Student: What is the target, and where is the site?

Tutor: It is a META domain-containing protein from Wielerella bovis, possibly just one domain of it. The site spans a helical stretch, loops and strands.

Student: Here is the target: MKFLPLLCAALLCACTTSIPNQQNTIVNQQNAPSLPLAGKWQLAAFTGFSTQQIQQAQAYMDLSKMPDAHANMGCNQLIFQAKIIDATQIQFDNIASTLMACDEEMKLEQTFSQASHQGAWTYSLQNNRLILRHEMGVEMQFTP

And here is the starting binder, a nanobody numbered sequentially along its chain: EVQLVESGGGLVQAGGSLRLSCVASGIGANLDNMAWYRQPPGNERDWVATILGYVEAYADSVKGRFTVSRDNAKNTLYLQMNSLEPEDTATYYCWDYNNKIWGQGTLVTVSS

Structure prediction before any mutation:
């Protein structure tokens, strides 16, 4: 007596039941690095600054033409290189600025520049937010 | 060359307070970009608090209990530790991000 149940079991309902892990992992890594970061990003949160300070700054970072990047965080125009180092790290090199003197509005760009000088940022994309974390405990959050 | 010397560690009861000091000296010493780390016995160094230019940042485990500050006239970085818990037991180090140098550490022991 030959049983022919082979087909459905061989098709690995296993792949359908237990494998979402592998597929999810592959999608995350293959589609993340450059395309999701490209764009103009509006600053929404920054460690040490109030929501009002951030809103008044009208701060943005433009990553549309990576590695060439620019930003304005309320005072000077910043021009720099944005380089993806690996799946989790981005580095901002050669930060140049205009030479305007501002009071409170310079604090955002100075903090960004000081942290970036100390090394790379860890980046992630969550719910259409770009999140940058630095080992010094500083975090920036951006929205499209 | 910059040198960092921590002090103020010791034995304290749970719920108590300590104030740690980190004195920076030498040519190029400044307190612009400084941090406190701690190393619990048998573990890696963990970040505790940072001063970075105009901002302060704290690890979640110490937020609301610890305060970092500095006195530039004395070239001294401080860590005020309140409501101490046994899990705060560690050797505490200051770190200079600009000069990339550690202090020698000061031991804090919190008894239950």
């Amino acid at each position: 007596m030959k049983f022919l149940p082979l087909l459905c079991a061989a098709l690995l309902c296993a792949c359908t039941t237990s494998i979402p892990n592998q597929q999810n992992t592959i999608v995350n890594q293959q589609n993340a690095p450059s395309l999701p970061l490209a764009g103009k990003w509006q600053l929404a949160a920054f460690t040490g600054f109030s929501t009002q300070q951030i809103q008044q700054a009208q701060a943005y970072m433009d990553l549309s033409k990576m590695p060439d990047a620019h930003a304005n965080m309320g005072c000077n125009q910043l021009i720099f290189q944005a380089k993806i180092i690996d799946a989790t790290q981005i580095q901002f090199d050669n930060i140049a600025s205009t030479l305007m003197a501002c009071d409170e509005e310079m604090k955002l760009e100075q903090t960004f520049s000081q942290a970036s000088h100390q090394g790379a940022w860890t980046y992630s994309l969550q719910n259409n937010r770009l999140i940058l974390r630095h080992e010094m405990g500083v975090e920036m959050q951006f929205t499209p | 060359e910059v040198q960092l010397v921590e002090s103020g560690g010791g034995l304290v009861q749970a719920g108590g307070s300590l104030r740690l000091s980190c004195v920076a000296s030498g040519i190029g010493a400044n307190l612009d970009n400084m941090a406190w780390y701690r190393q619990p016995p048998g573990n890696e160094r963990d970040w505790v608090a940072t001063i970075l230019g105009y901002v302060e940042a704290y690890a979640d485990s110490v937020k609301g209990r610890f305060t970092v500050s500095r006195d530039n006239a004395k070239n001294t970085l401080y860590l005020q530790m309140n409501s101490l818990e046994p899990e705060d037991t560690a050797t505490y180090y200051c770190w200079d991000y600009n000069n990339k140098i550690w202090g020698q550490g000061t031991l804090v022991t919190v008894s239950s």

Tutor: All structures and outcomes here are computed, and none is measured. Each candidate is compared with the template, the best design so far.

Student: What does D32N/T50S do to the binder?

Tutor: It ranks higher and becomes the template. The start has no reliable pose, but now S50 in CDR2 packs against target M136 and hydrogen-bonds to its backbone. N32 in CDR1 makes no lasting contact, though either mutation could contribute.

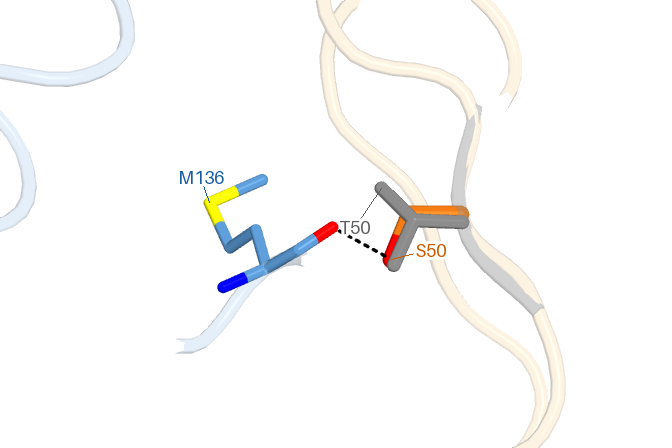
T50S beside target M136, with the old side chain gray, the new one orange and target residues blue. Each close-up shows one of several predicted models, with close polar atoms joined by dashes; the text counts only contacts that most of the models share.

Student: And S50K/K100F?

Tutor: That ranks far lower, with no dependable pose. Lysine may be too long for the spot beside target M136, and phenylalanine lacks the side-chain donor that K100, in CDR3, can offer target Q118.

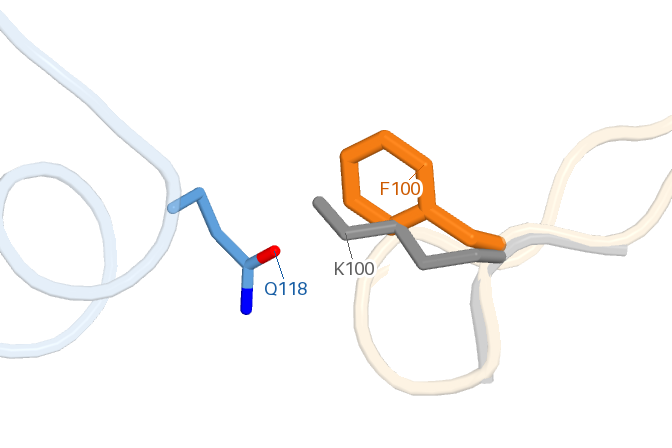
K100F overlaid on the template's pose, near target Q118.

Student: What about G53A/Y97F?

Tutor: It comes out far ahead in the prediction, so both mutations stay. In CDR2, G53 made a backbone hydrogen bond to target Q114, whereas A53 rests against T111 and Q114. In CDR3, F97 keeps the tyrosine's contact with target M136 and trades Q118 for H134 and E135. Binder N33 and K100 also gain hydrogen bonds. Small nonpolar adjustments may seat both loops better.

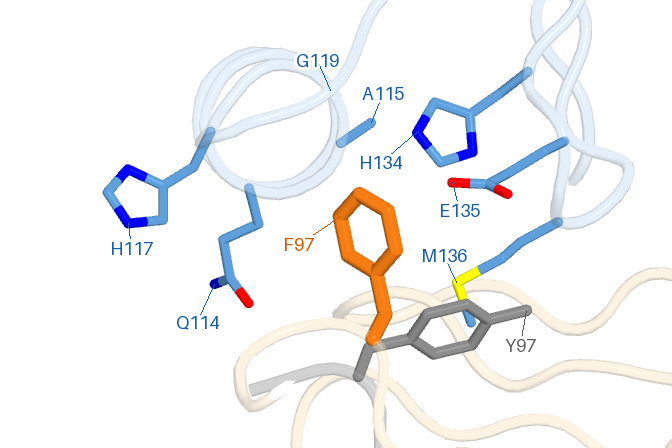
Y97F among target residues including H134, E135 and M136.

Student: How does N33K/E56T/N99R fare?

Tutor: It ranks higher and is the new template. N33 hydrogen-bonded to target Q114; the longer K33 reaches the backbone of Q114 and H117 and lies against Q114, A115 and M136. Binder L52 and F97 gain packing, while K100 loses its bond to the target's Q118 backbone. Positions 56 and 99 make little or no contact, so K33 is the likeliest contributor, though it isn't tested alone.

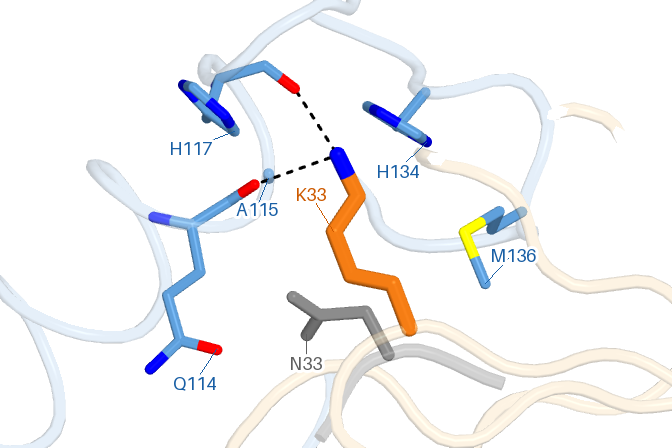
N33K with target Q114, A115, H117 and M136.

Student: What happens with Y54I/A57G?

Tutor: These CDR2 mutations are expected to hurt badly, and no convincing pose emerges. Y54 lay against target K107 and Q110 and hydrogen-bonded to Q110, while A57 touched G137. Isoleucine offers neither ring nor hydroxyl, and glycine may loosen the loop.

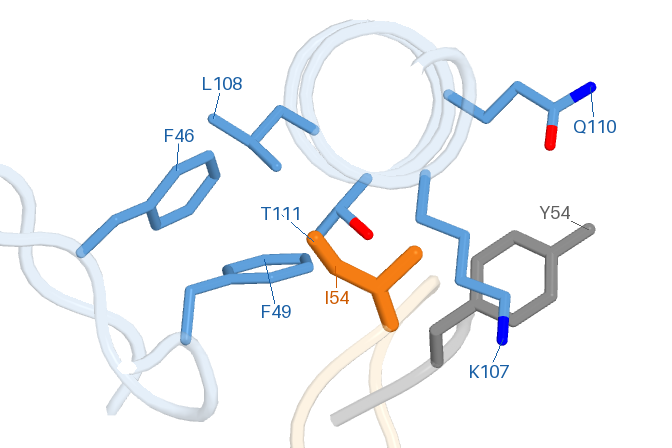
Y54I overlaid on the template's pose, near target K107 and Q110.

Student: And L52G/F97L?

Tutor: This candidate also falls far behind, without a reliable pose. L52 nestled among target Q114, A115, H134, M136 and V138, and F97 covered G119 and H134 through M136. Shrinking both probably removes much of the hydrophobic contact.

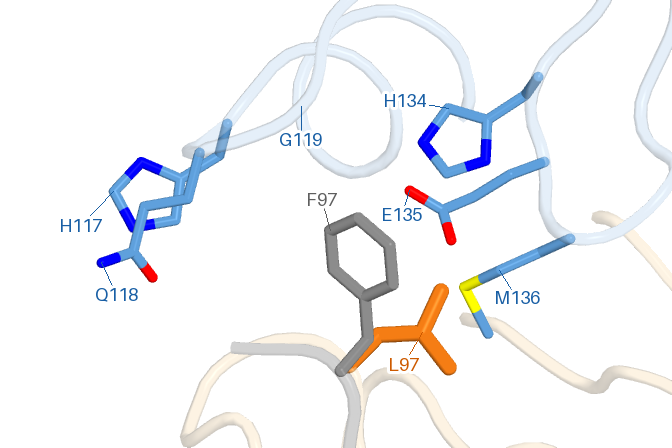
F97L overlaid on the template's pose, near target G119, H134, E135 and M136.

Student: What does F97W/N98S give?

Tutor: It ranks about level, so the template stays. W97 keeps the phenylalanine's contacts, adds target Q118 and hydrogen-bonds to E135, while position 98 remains marginal. A larger ring seems to fit, without evident gain.

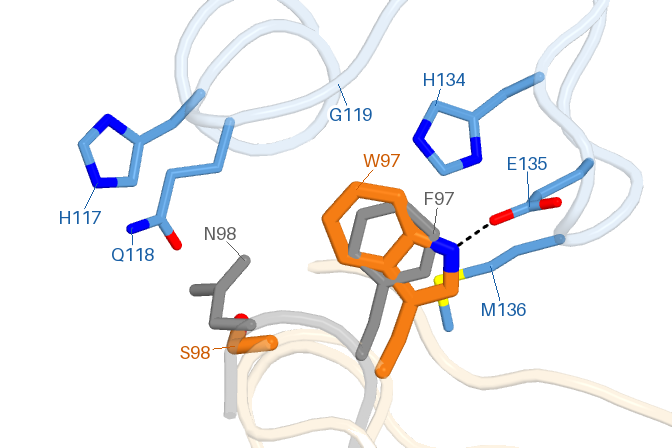
F97W/N98S near target Q118, H134, E135 and M136.

Student: How about A53I/Y54M/T56R?

Tutor: It ranks far lower. I53 loses target T111, M54 keeps K107 but loses Q110, and position 56 still only grazes T47. Binder L52 also slips off target H134 and V138. Branched isoleucine may crowd the helix, and methionine cannot replace the tyrosine's hydroxyl.

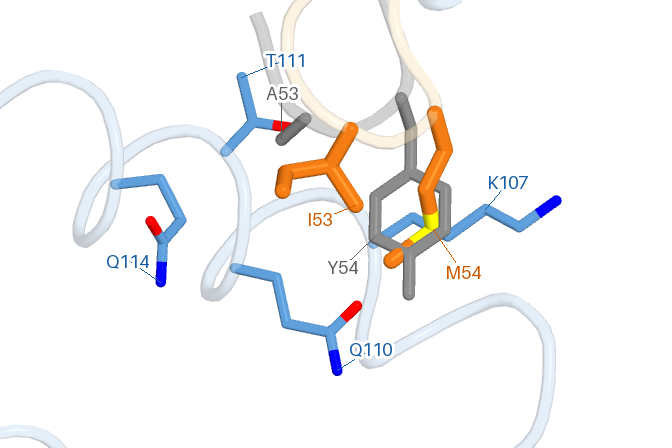
Y54M and A53I beside target K107, Q110, T111 and Q114.

Student: And A57S/N98Q?

Tutor: The prediction puts it far behind. Yet S57 still touches target G137, position 98 remains peripheral, and the only other loss is binder F97's contact with target G119. The contacts don't explain so large a drop.

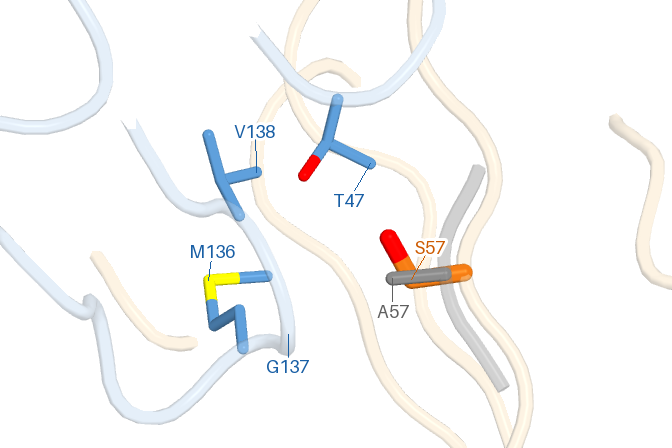
A57S near target M136, G137 and V138.

Student: What about V55S/T56P?

Tutor: That pair is expected to hurt greatly, leaving no trustworthy pose. In CDR2, V55 sat against target T47, G48, F49 and T111, a patch that small, polar serine would probably fill poorly. T56 made little contact, but proline could distort the loop.

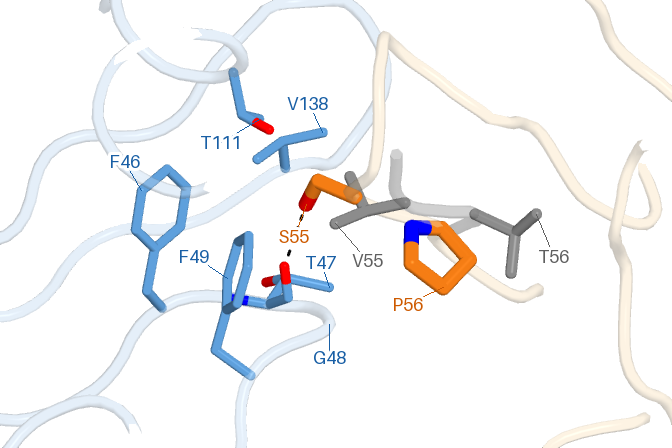
V55S/T56P overlaid on the template's pose, near target T47, G48, F49 and T111.

Student: How does K33N/L52F/F97Y compare?

Tutor: It ranks far lower. N33 lacks the lysine's bonds to the target backbone, F52 loses target H134, and Y97 trades G119 and H134 for Q118. Two mutations restore residues from lower-ranked designs, so the ring at 52 can't take all the blame.

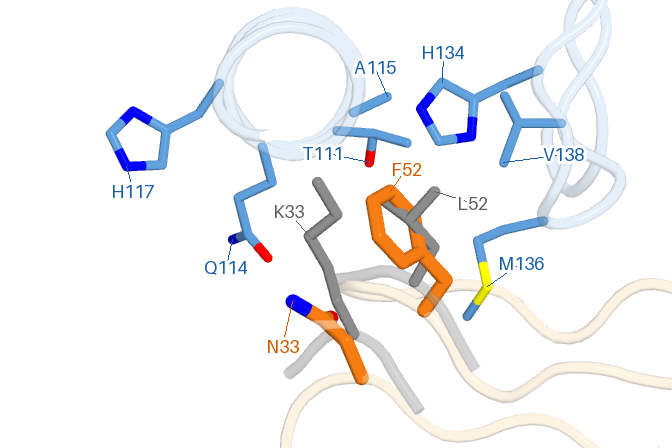
L52F and K33N near target Q114, A115, H117, H134 and M136.

Student: And Y54F/A57S?

Tutor: It comes out far behind. F54 keeps the packing against target K107 and Q110 but loses the hydrogen bond, and binder V55 loses target T111. S57 gains a bond to the target's G137 backbone, yet both candidates carrying it drop sharply. Serine may be unsuitable there, which leaves the cost of removing the tyrosine's hydroxyl uncertain.

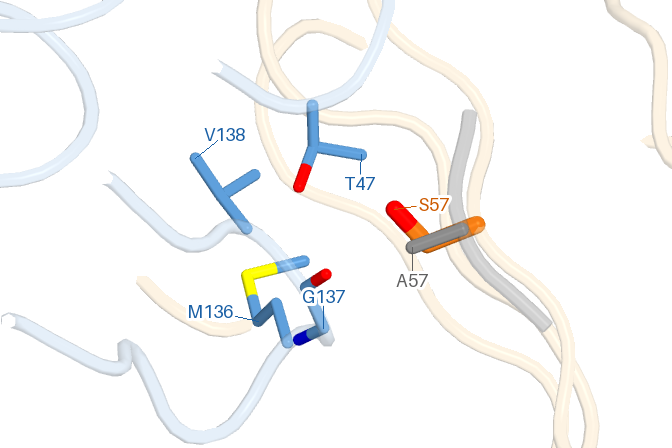
A57S with target T47, M136, G137 and V138.

Student: What does S50T/L52F/A53M do?

Tutor: It ranks far below the template. T50 keeps the serine's contacts, but F52 trades target H134 and V138 for T111, and M53 loses T111. Binder K33 loses both bonds to the target backbone, though it gains another to Q114. The added bulk may push the binder out of position.

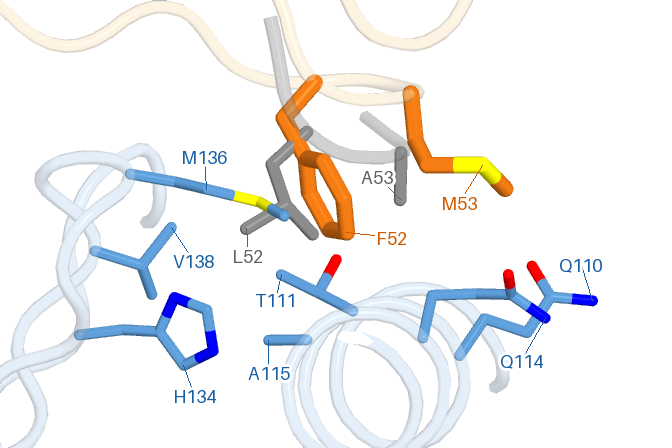
L52F and A53M beside target T111, Q114, H134 and V138.

Student: And K33D/A53Y?

Tutor: These are expected to hurt considerably. D33 hydrogen-bonds to target Q114 but gives up the lysine's packing and backbone bonds; a short acid is a poor partner for backbone carbonyls. Y53 leaves target T111 and bonds to Q110, perhaps displacing binder Y54, which stops packing there.

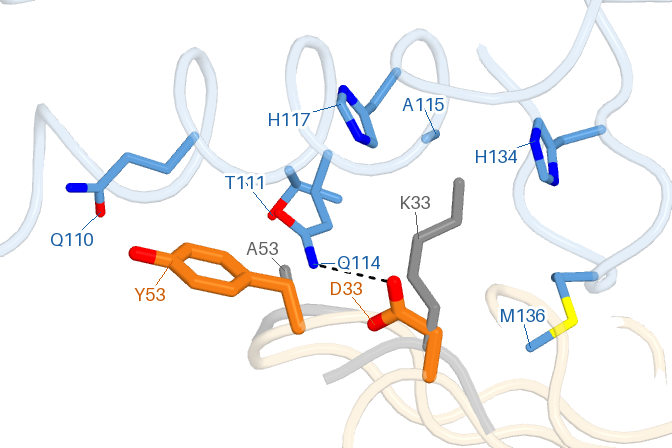
K33D/A53Y near target Q110, T111, Q114 and H117.

Student: What about M34S/L52I?

Tutor: It ranks lower. I52 touches the same target residues as leucine, and CDR1 position 34 still only brushes M136, though binder V55 loses target T47. The contacts explain little; removing methionine might disturb the nanobody's own core.

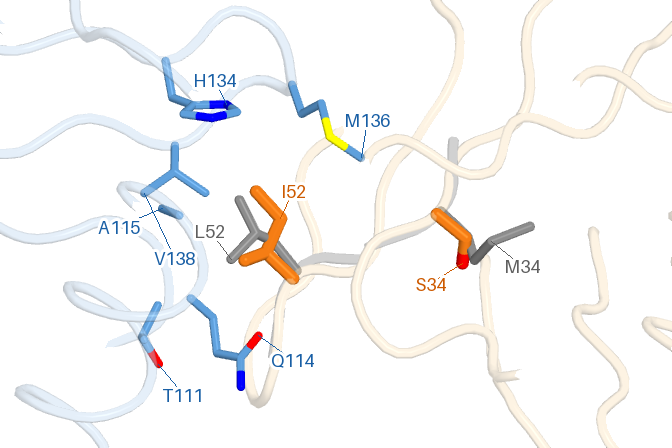
L52I and M34S near target Q114, A115, H134, M136 and V138.

Student: Which design is best overall?

Tutor: The one carrying D32N/N33K/T50S/G53A/E56T/Y97F/N99R. It ranks far above the start, with a confidently predicted interface: EVQLVESGGGLVQAGGSLRLSCVASGIGANLNKMAWYRQPPGNERDWVASILAYVTAYADSVKGRFTVSRDNAKNTLYLQMNSLEPEDTATYYCWDFNRKIWGQGTLVTVSS

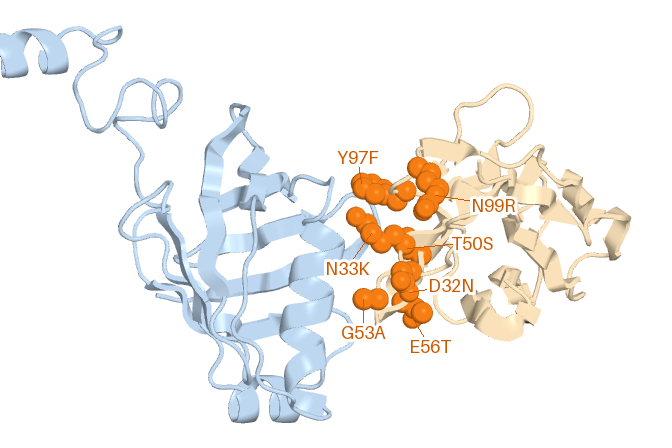
The final complex, with the target pale blue, the binder pale orange and side chains that differ from the start as orange spheres.

Student: So what does this target want from a binder?

Tutor: The predictions favor close packing around target M136 and along the helix from K107 to A115. Binder CDR2 supplies much of it: a small hydroxyl at 50 for the M136 backbone, leucine at 52 between helix and strands, alanine at 53 against the helix, tyrosine at 54 for K107 and Q110, nonpolar valine at 55 by F49, and alanine at 57 by G137.

Around these, they favor a long lysine at binder 33 reaching the target's Q114 and H117 backbone, and phenylalanine or tryptophan at 97 over H134 to M136. Framework W47 adds packing against target M136 and G137.

They disfavor bulk at binder 50, 52 and 53, shrinking 52, 55 or 97, short side chains at 33, proline at 56, and serine or glycine at 57. Because the mutations come in groups, each preference is an inference, and an extra hydrogen bond is no guarantee of a higher rank.